The target is the RNA 2',3'-cyclic phosphodiesterase of Caldithrix sp., an enzyme that opens cyclic phosphates at RNA ends. Its site is a surface of strands and loops, rich in arginine and interspersed with aromatic and aliphatic side chains. The binder is a 63-residue helical miniprotein. Every complex described here is a computer model, and every binding outcome is a prediction from those models, not a measurement.

Target sequence: MVIRTFIAIEIPAAVQNRIAELQDTLGEEGQRISWIKPRNIHLTLKFLGDTPEKQIEAIGSALERTLARSGQFEFAVRGLGAFPNLRRARVLWVGVEKSGDEFARLAKNINDELIQFGFAEENRKFTPHLTLGRVKSQLSQTFITAFKGIEFVGGKVVAQEVTVMRSDLRPAGAVYTPLKRMALADS

Starting binder: SEVTEEEKEEYQRLLKKLIKIQKGDDVDEDEFDDVFMEAVQAVQDNGMSDPFIDALFDVFDQA

The predicted pose of the binder on its target:
């Protein structure tokens, strides 16, 4: 049996609640945006896609060993962005601020460890973000003005663990199931 | 600062993939996010300006 999986840092409820308030504010401007459910908001480290269910335990064990040597770190959830730009936006996102290269090292270590399971080597630069919503049609100028005017601060997060996440696609939206939580080393 | 035809074609390929994923009722949000980040890197690496991106989207949306 094949299941869809990804590797992520889960976001604390307090930050999810701040993002939910942001979405409510932006939704009042009225637009065709598919908002990510607040409890589904996460920071993806690596997308695996179709994964043999039989491999999940081995993947988790391999990552546990690698991640036990990776220290916990703090990052800030703040700032808003749109891709590719606000006039042609397809994605609205919340930014992540960090003081060092902890995310890049973590993403690289996860990527390198998973090559043995047949997942593609990742050559692109890792850019941490939280997807806020997917834009279905061109944003109004009113929305763009409001969006540009927001200086969003979601809060500080300590990255303490990494999760192997199962994704099930449903008509009412994705359902995420944590399969394995793997601790980062205490600092 | 000039975007090559190969870079333009790669960006258009990524946009087509994003749109295809987005049209489904059961959107794989994590696949979308992965393709989105590849597209972000392409824009950043090639220094694509907002006017260039806007023009590219105008042509793409009409296809």
């Amino acid at each position: 049996m094949v299941i869809r999986t990804f590797i992520a840092i889960e976001i604390p409820a307090a930050v999810q609640n701040r993002i939910a308030e942001l979405q409510d504010t932006l939704g009042e401007e009225g637009q065709r945006i598919s908002w990510i459910k607040p409890r589904n908001i996460h920071l993806t480290l690596k997308f695996l896609g179709d994964t043999p269910e039989k491999q999940i335990e081995a993947i988790g064990s391999a990552l546990e060993r690698t991640l036990a040597r990776s220290g916990q770190f703090e990052f800030a959830v703040r700032g808003l962005g749109a891709f590719p730009n606000l006039r042609r936006a397809r994605v609205l996102w919340v930014g992540v601020e960090k003081s060092g290269d902890e995310f890049a090292r973590l993403a690289k270590n996860i990527n390198d460890e998973l090559i043995q399971f047949g997942f593609a080597e990742e050559n692109r630069k890792f850019t941490p973000h939280l997807t806020l919503g997917r834009v279905k049609s061109q944003l109004s100028q009113t929305f763009i003005t409001a969006f540009k005017g927001i200086e969003f601060v979601g809060g500080k997060v300590v990255a303490q663990e990494v999760t192997v996440m199962r994704s099930d696609l449903r008509p009412a939206g994705a359902v995420y199931t944590p399969l394995k939580r793997m601790a980062l080393a205490d600092s | 600062s000039e975007v090559t035809e190969e870079e333009k074609e790669e960006y258009q390929r990524l946009l087509k993939k994003l749109i295809k994923i987005q049209k489904g009722d059961d959107v794989d949000e994590d696949e979308f996010d992965d393709v989105f980040m590849e597209a972000v890197q392409a824009v950043q690496d090639n220094g694509m300006s907002d006017p260039f991106i806007d023009a590219l989207f105008d042509v793409f949306d009409q296809a």

Each step substitutes residues in the parent sequence, the best binder so far, and is judged against it.

## Step 1: Positions 26 and 34

D26I+D34H is predicted to bind better and becomes the parent sequence. In the binder's loop, Asp26 only grazes the target's Leu169, Arg170 and Pro171, whereas isoleucine settles against them with a nonpolar surface suited to leucine and proline. On helix 2, His34 keeps the aspartate's contact with target Phe47 and gives up its bonds to target Arg124, but also removes a negative charge near target Glu122. The pose shifts too, bringing binder Asp33 and Met37 onto target Val91, so neither substitution can claim the gain alone.

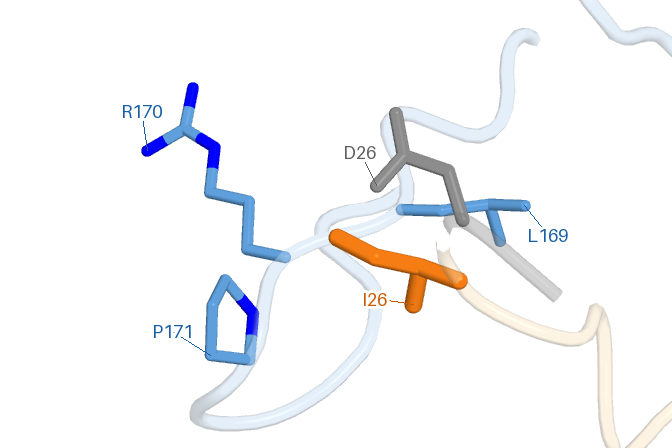
D26I beside target Leu169, Arg170 and Pro171, with the old binder laid onto the new pose, the old side chain gray, the new one orange and target residues blue. Dashes in these pictures mark polar contacts in a single prediction; only those that persist from model to model count as bonds in the text.

## Step 2: Positions 31, 45 and 53

E31M+D45K+I53Y ranks worse, and the model cannot place it reliably. In the parent sequence, Glu31 and Asp45 on helix 2 pair with the target's Arg4 and Arg124, while Ile53 on helix 3 meets target Pro84. Methionine and lysine cannot make those salt bridges, and tyrosine needs more room, but which matters is unresolved.

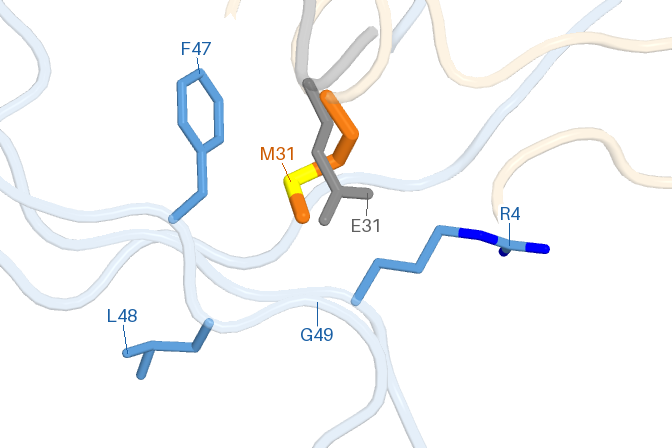
E31M with target Arg4, Phe47, Leu48 and Gly49.

## Step 3: Positions 26, 32 and 54

I26W+F32Y+D54L also ranks worse, with no dependable binding geometry. Leucine on helix 3 cannot replace Asp54's salt bridge to target Arg88. Tryptophan enlarges the residue facing target Leu169 through Pro171, and tyrosine adds a hydroxyl to the helix 2 ring lying against target Arg90. Lost charge pairing or poor fit could be responsible.

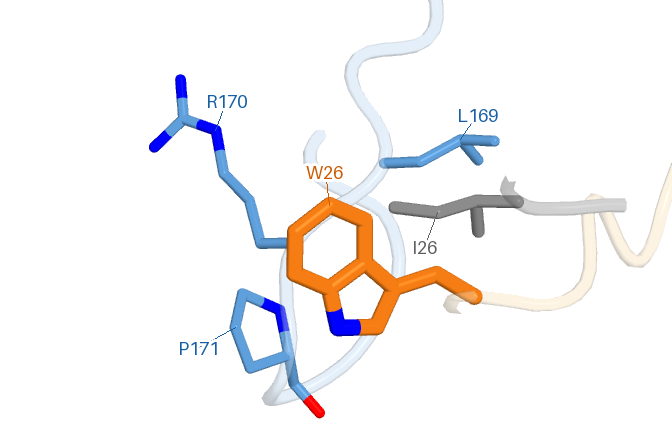
I26W with target Leu169, Arg170 and Pro171.

## Step 4: Positions 29, 33 and 57

For E29N+D33N+F57S, the prediction is weaker binding. On helix 2, Asn29 hydrogen-bonds to target Arg134 but lacks the glutamate's salt bridge to target Lys136. Asn33 still touches target Val91, yet loses the ionic links to target Arg90 and Arg134. On helix 3, Phe57 rests against the target's Pro84, Arg88 and Arg90, while serine only brushes the arginines. Shedding both negative charge and ring surface plausibly costs the binder on this basic face.

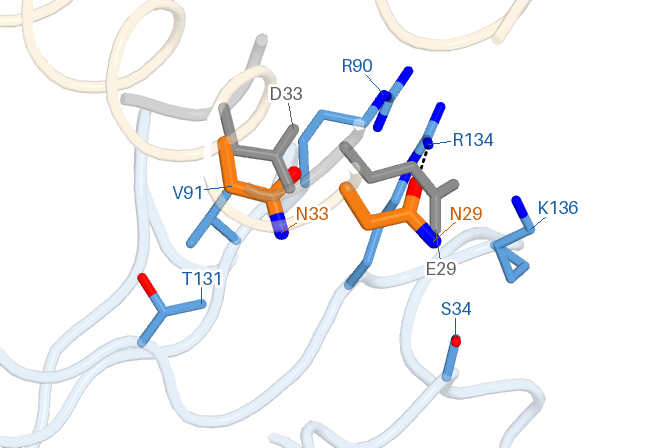
D33N and E29N with target Arg90, Val91, Arg134 and Lys136.

## Step 5: Positions 36, 54 and 57

F36V+D54S+F57Q ranks far worse, and its placement is uncertain. The binder loses Phe36, which reaches from helix 2 to target Arg90, along with the neighboring Phe57 ring and Asp54's bridge to target Arg88. Flat rings can cover an arginine's long chain and planar tip, so these replacements probably leave that patch poorly engaged.

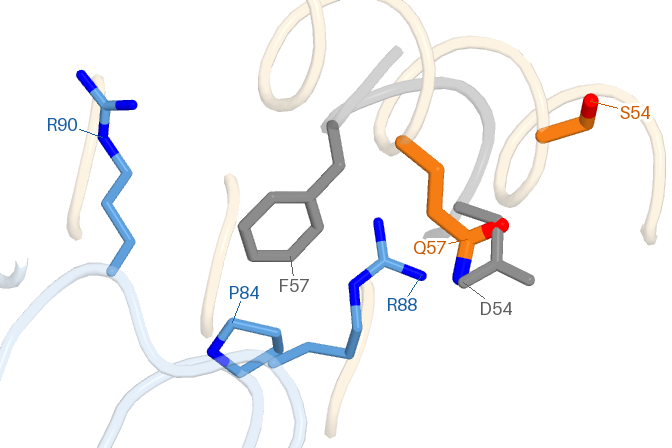
F57Q and D54S with target Pro84, Arg88 and Arg90, the variant laid onto the earlier design's pose.

## Step 6: Positions 29, 31 and 60

E29L+E31R+F60W is predicted to bind far better, and all three substitutions carry forward. On helix 3, Phe60 hardly reaches target Arg90, but the broader tryptophan lies against both Arg90 and Arg134. Leu29 keeps contact with target Arg134 without the bridge to Lys136, and binder Asp33 now also nestles against Arg134.

Arg31 stays on target Phe47 but turns a salt bridge with target Arg4 into a close pairing of like charges, which hardly explains an improvement. Added packing may outweigh the lost ion pairs, though no substitution is tested alone.

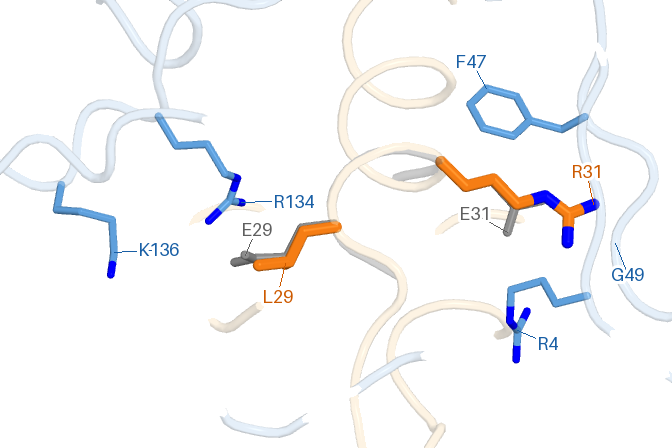
E31R and E29L with target Arg4, Phe47, Arg134 and Lys136.

## Step 7: Positions 31, 57 and 60

R31N+F57Y+W60Q ranks far worse and yields no trustworthy complex. Glutamine removes the indole spanning target Arg90 and Arg134, asparagine shortens the side chain at target Phe47, and tyrosine brings a hydroxyl toward target Pro84 and Arg88. The result fits a role for binder Trp60 without singling it out.

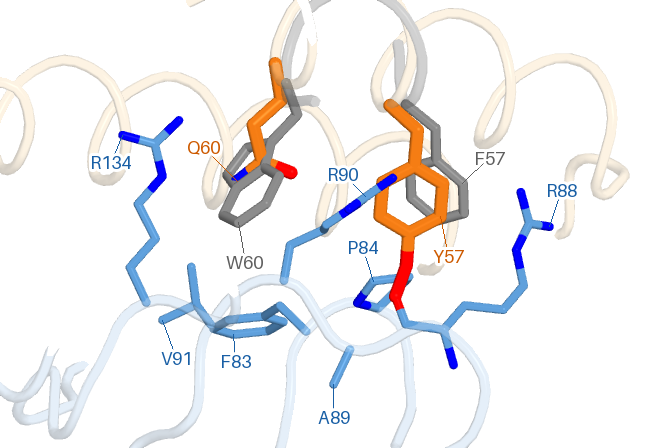
F57Y and W60Q with target Pro84, Arg88, Arg90 and Arg134.

## Step 8: Positions 26, 36 and 53

I26Y+F36W+I53V ranks better and is the new parent sequence. Tyr26 meets the same target residues as isoleucine, Leu169, Arg170 and Pro171, now with a ring. Trp36 retains the contacts with target Phe83 and Arg90 and extends to Pro84. Val53 has no persistent target contact, where isoleucine only skimmed target Arg88. The wider reach of Trp36 is a plausible contributor.

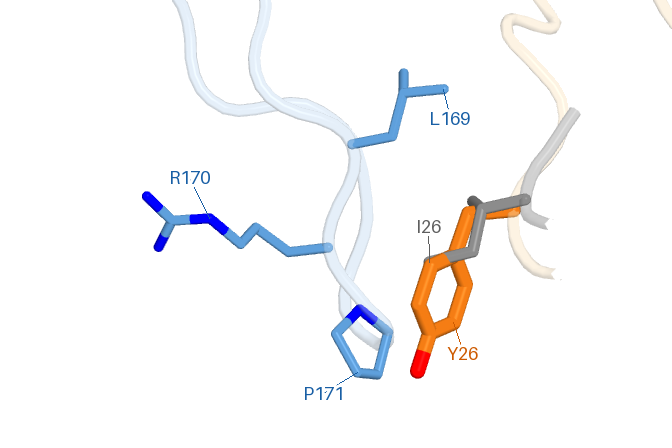
I26Y with target Leu169, Arg170 and Pro171.

## Step 9: Positions 10, 30 and 45

With E10D+D30L+D45N, predicted binding is far worse and the pose is unreliable. Binder Glu10, on helix 1, only grazes target Arg124, and Asp45 by now has no stable partner. Asp30 on helix 2, however, hydrogen-bonds to target His42 and lies against Phe47. Leucine cannot form that bond, making it the likeliest cause.

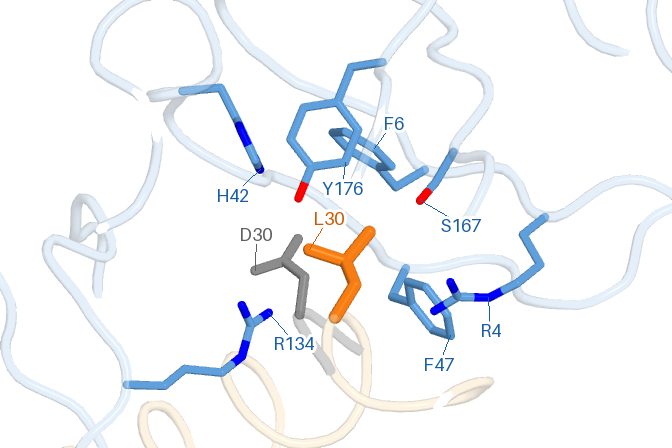
D30L with target Arg4, His42, Phe47 and Tyr176.

## Step 10: Positions 36 and 45

W36F+D45E ranks worse. Phenylalanine keeps the contacts with target Phe83 and Arg90 but no longer reaches Pro84. Glu45 gains a salt bridge to target Arg124, yet the design still falls back, suggesting that the larger ring at binder position 36 is worth more.

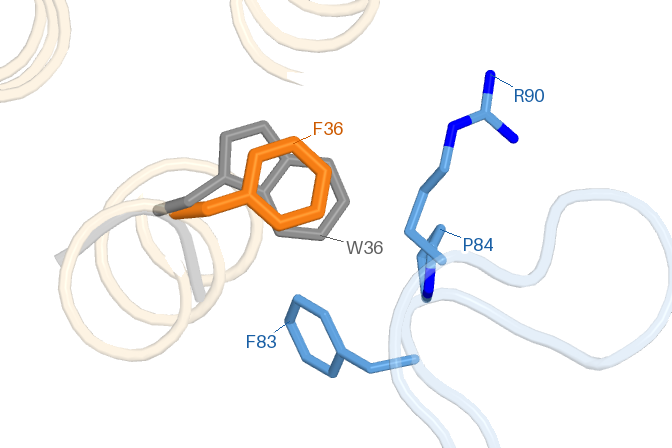
W36F with target Phe83, Pro84 and Arg90.

## Step 11: Positions 30, 36 and 45

D30V+W36E+D45S is predicted to bind far worse, with no convincing placement. Valine cannot hydrogen-bond to target His42, and glutamate puts a charge where tryptophan covered the nonpolar target residues Phe83 and Pro84. Either could explain the drop more readily than serine at the unengaged position 45.

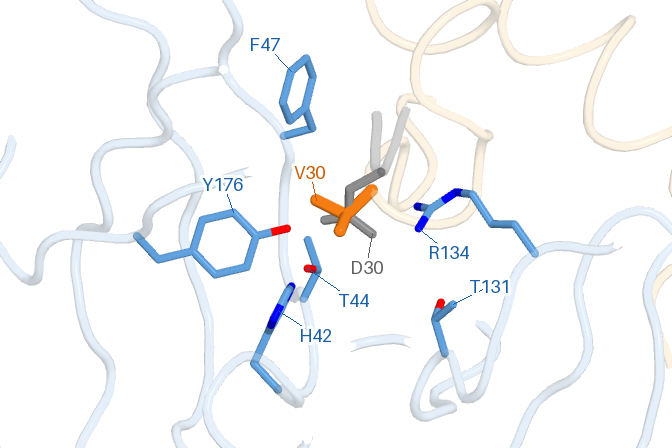
D30V with target His42, Thr44, Phe47 and Thr131.

## Step 12: Positions 10, 28 and 41

E10R+D28N+Q41E ranks far worse and leaves the geometry in doubt. The binder's loop residue Asp28 contacts target Leu169 and forms a salt bridge with target Arg4; asparagine keeps its shape but not its charge. That loss is a reasonable suspect, although Arg10 could repel target Arg124, and Glu41 adds charge on helix 2 near target Phe83.

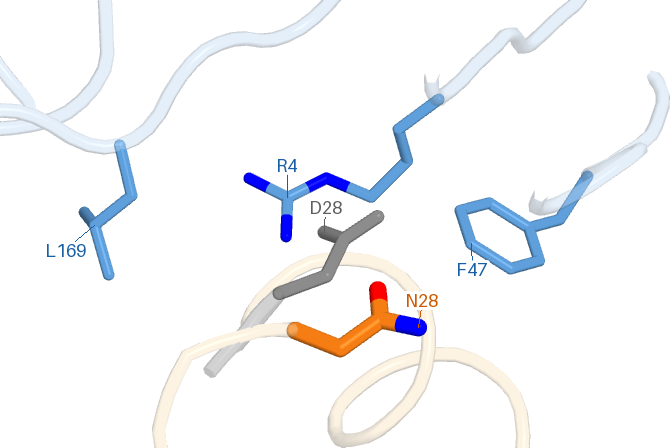
D28N with target Arg4, Phe47 and Leu169.

## Step 13: Positions 45 and 63

D45E+A63V ranks about the same, so the parent sequence stays. Glu45 finds no lasting partner this time, and the terminal Val63 only brushes target Arg134 and Lys136. Binder Glu10 gains a bridge to target Arg124 without evident benefit. The apparent tolerance of D45E points toward W36F as the cost in step 10.

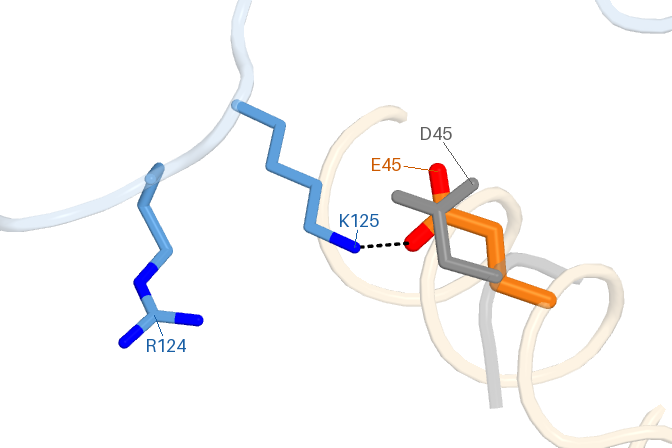
D45E with target Arg124 and Lys125.

## Step 14: Positions 17, 26 and 28

K17Y+Y26L+D28E is predicted to bind far worse, and the model settles on no clear pose. Binder Lys17, on helix 1, has no consistent target contact. Leucine removes the ring against target Leu169 through Pro171, while glutamate preserves Asp28's charge but lengthens its reach toward target Arg4. The loop may need a precise fit, though the contacts cannot show which change matters.

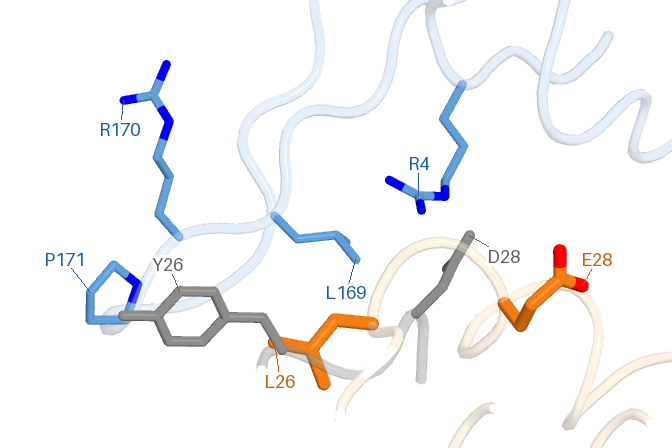
Y26L and D28E with target Arg4, Leu169, Arg170 and Pro171, the variant laid onto the earlier design's pose.

## Step 15: Positions 37 and 45

M37A+D45E ranks far worse, without a reliable pose. Met37 extends from helix 2 to the target's Phe83, Val91 and His129, a space alanine is too short to fill. Since D45E appears tolerated in step 13, losing methionine is the probable cause.

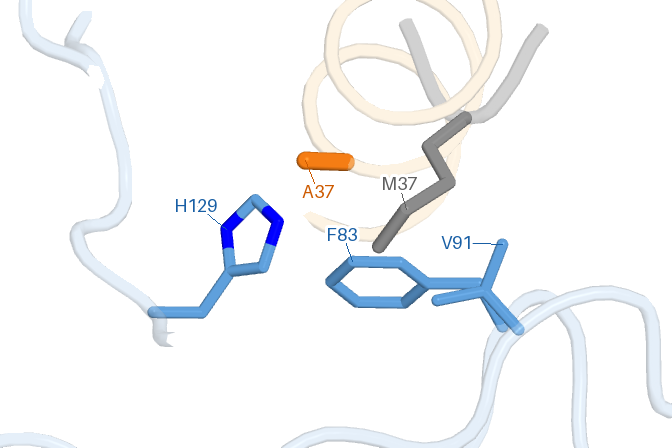
M37A with target Phe83, Val91 and His129.

## The resulting design

The best design comes from step 8 and carries D26Y+E29L+E31R+D34H+F36W+I53V+F60W relative to the start. It is predicted to bind far better than the starting binder, with a confidently modeled interface.

Final binder: SEVTEEEKEEYQRLLKKLIKIQKGDYVDLDRFDHVWMEAVQAVQDNGMSDPFVDALFDVWDQA

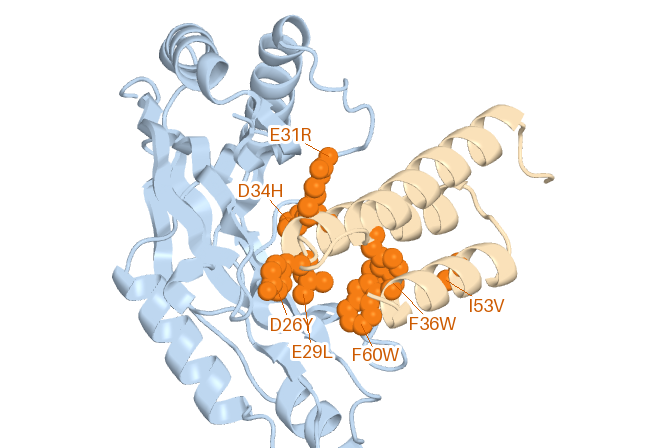
The whole final complex, with the target pale blue, the binder pale orange and side chains that differ from the start as orange spheres.

## What this target wants

The predictions favor large nonpolar side chains on helices 2 and 3. Binder Met37 and Trp36 have the clearest support, together covering the target's Phe83, Pro84, Arg90, Val91 and His129. Binder Phe57 and Trp60 lay rings against target arginines, with Leu29 beside target Arg134. Binder Tyr26 covers target Leu169 through Pro171, and His34 and Arg31 meet target Phe47, though their individual contributions remain unknown.

Around this packing, the favored design keeps binder Asp28 paired with target Arg4 and Asp30 bonded to target His42, while Asp33, Asp54 and Asp61 pair with target Arg134, Arg88 and Arg90, respectively. Not every salt bridge is needed: those from binder positions 29, 31 and 34 disappear in improving steps, and new ones to target Arg124 bring no evident gain. The predictions argue against shrinking positions 36 and 37 and, from combined substitutions only, against removing the rings at 57 and 60 or replacing the aspartates at 28, 30, 33 and 54.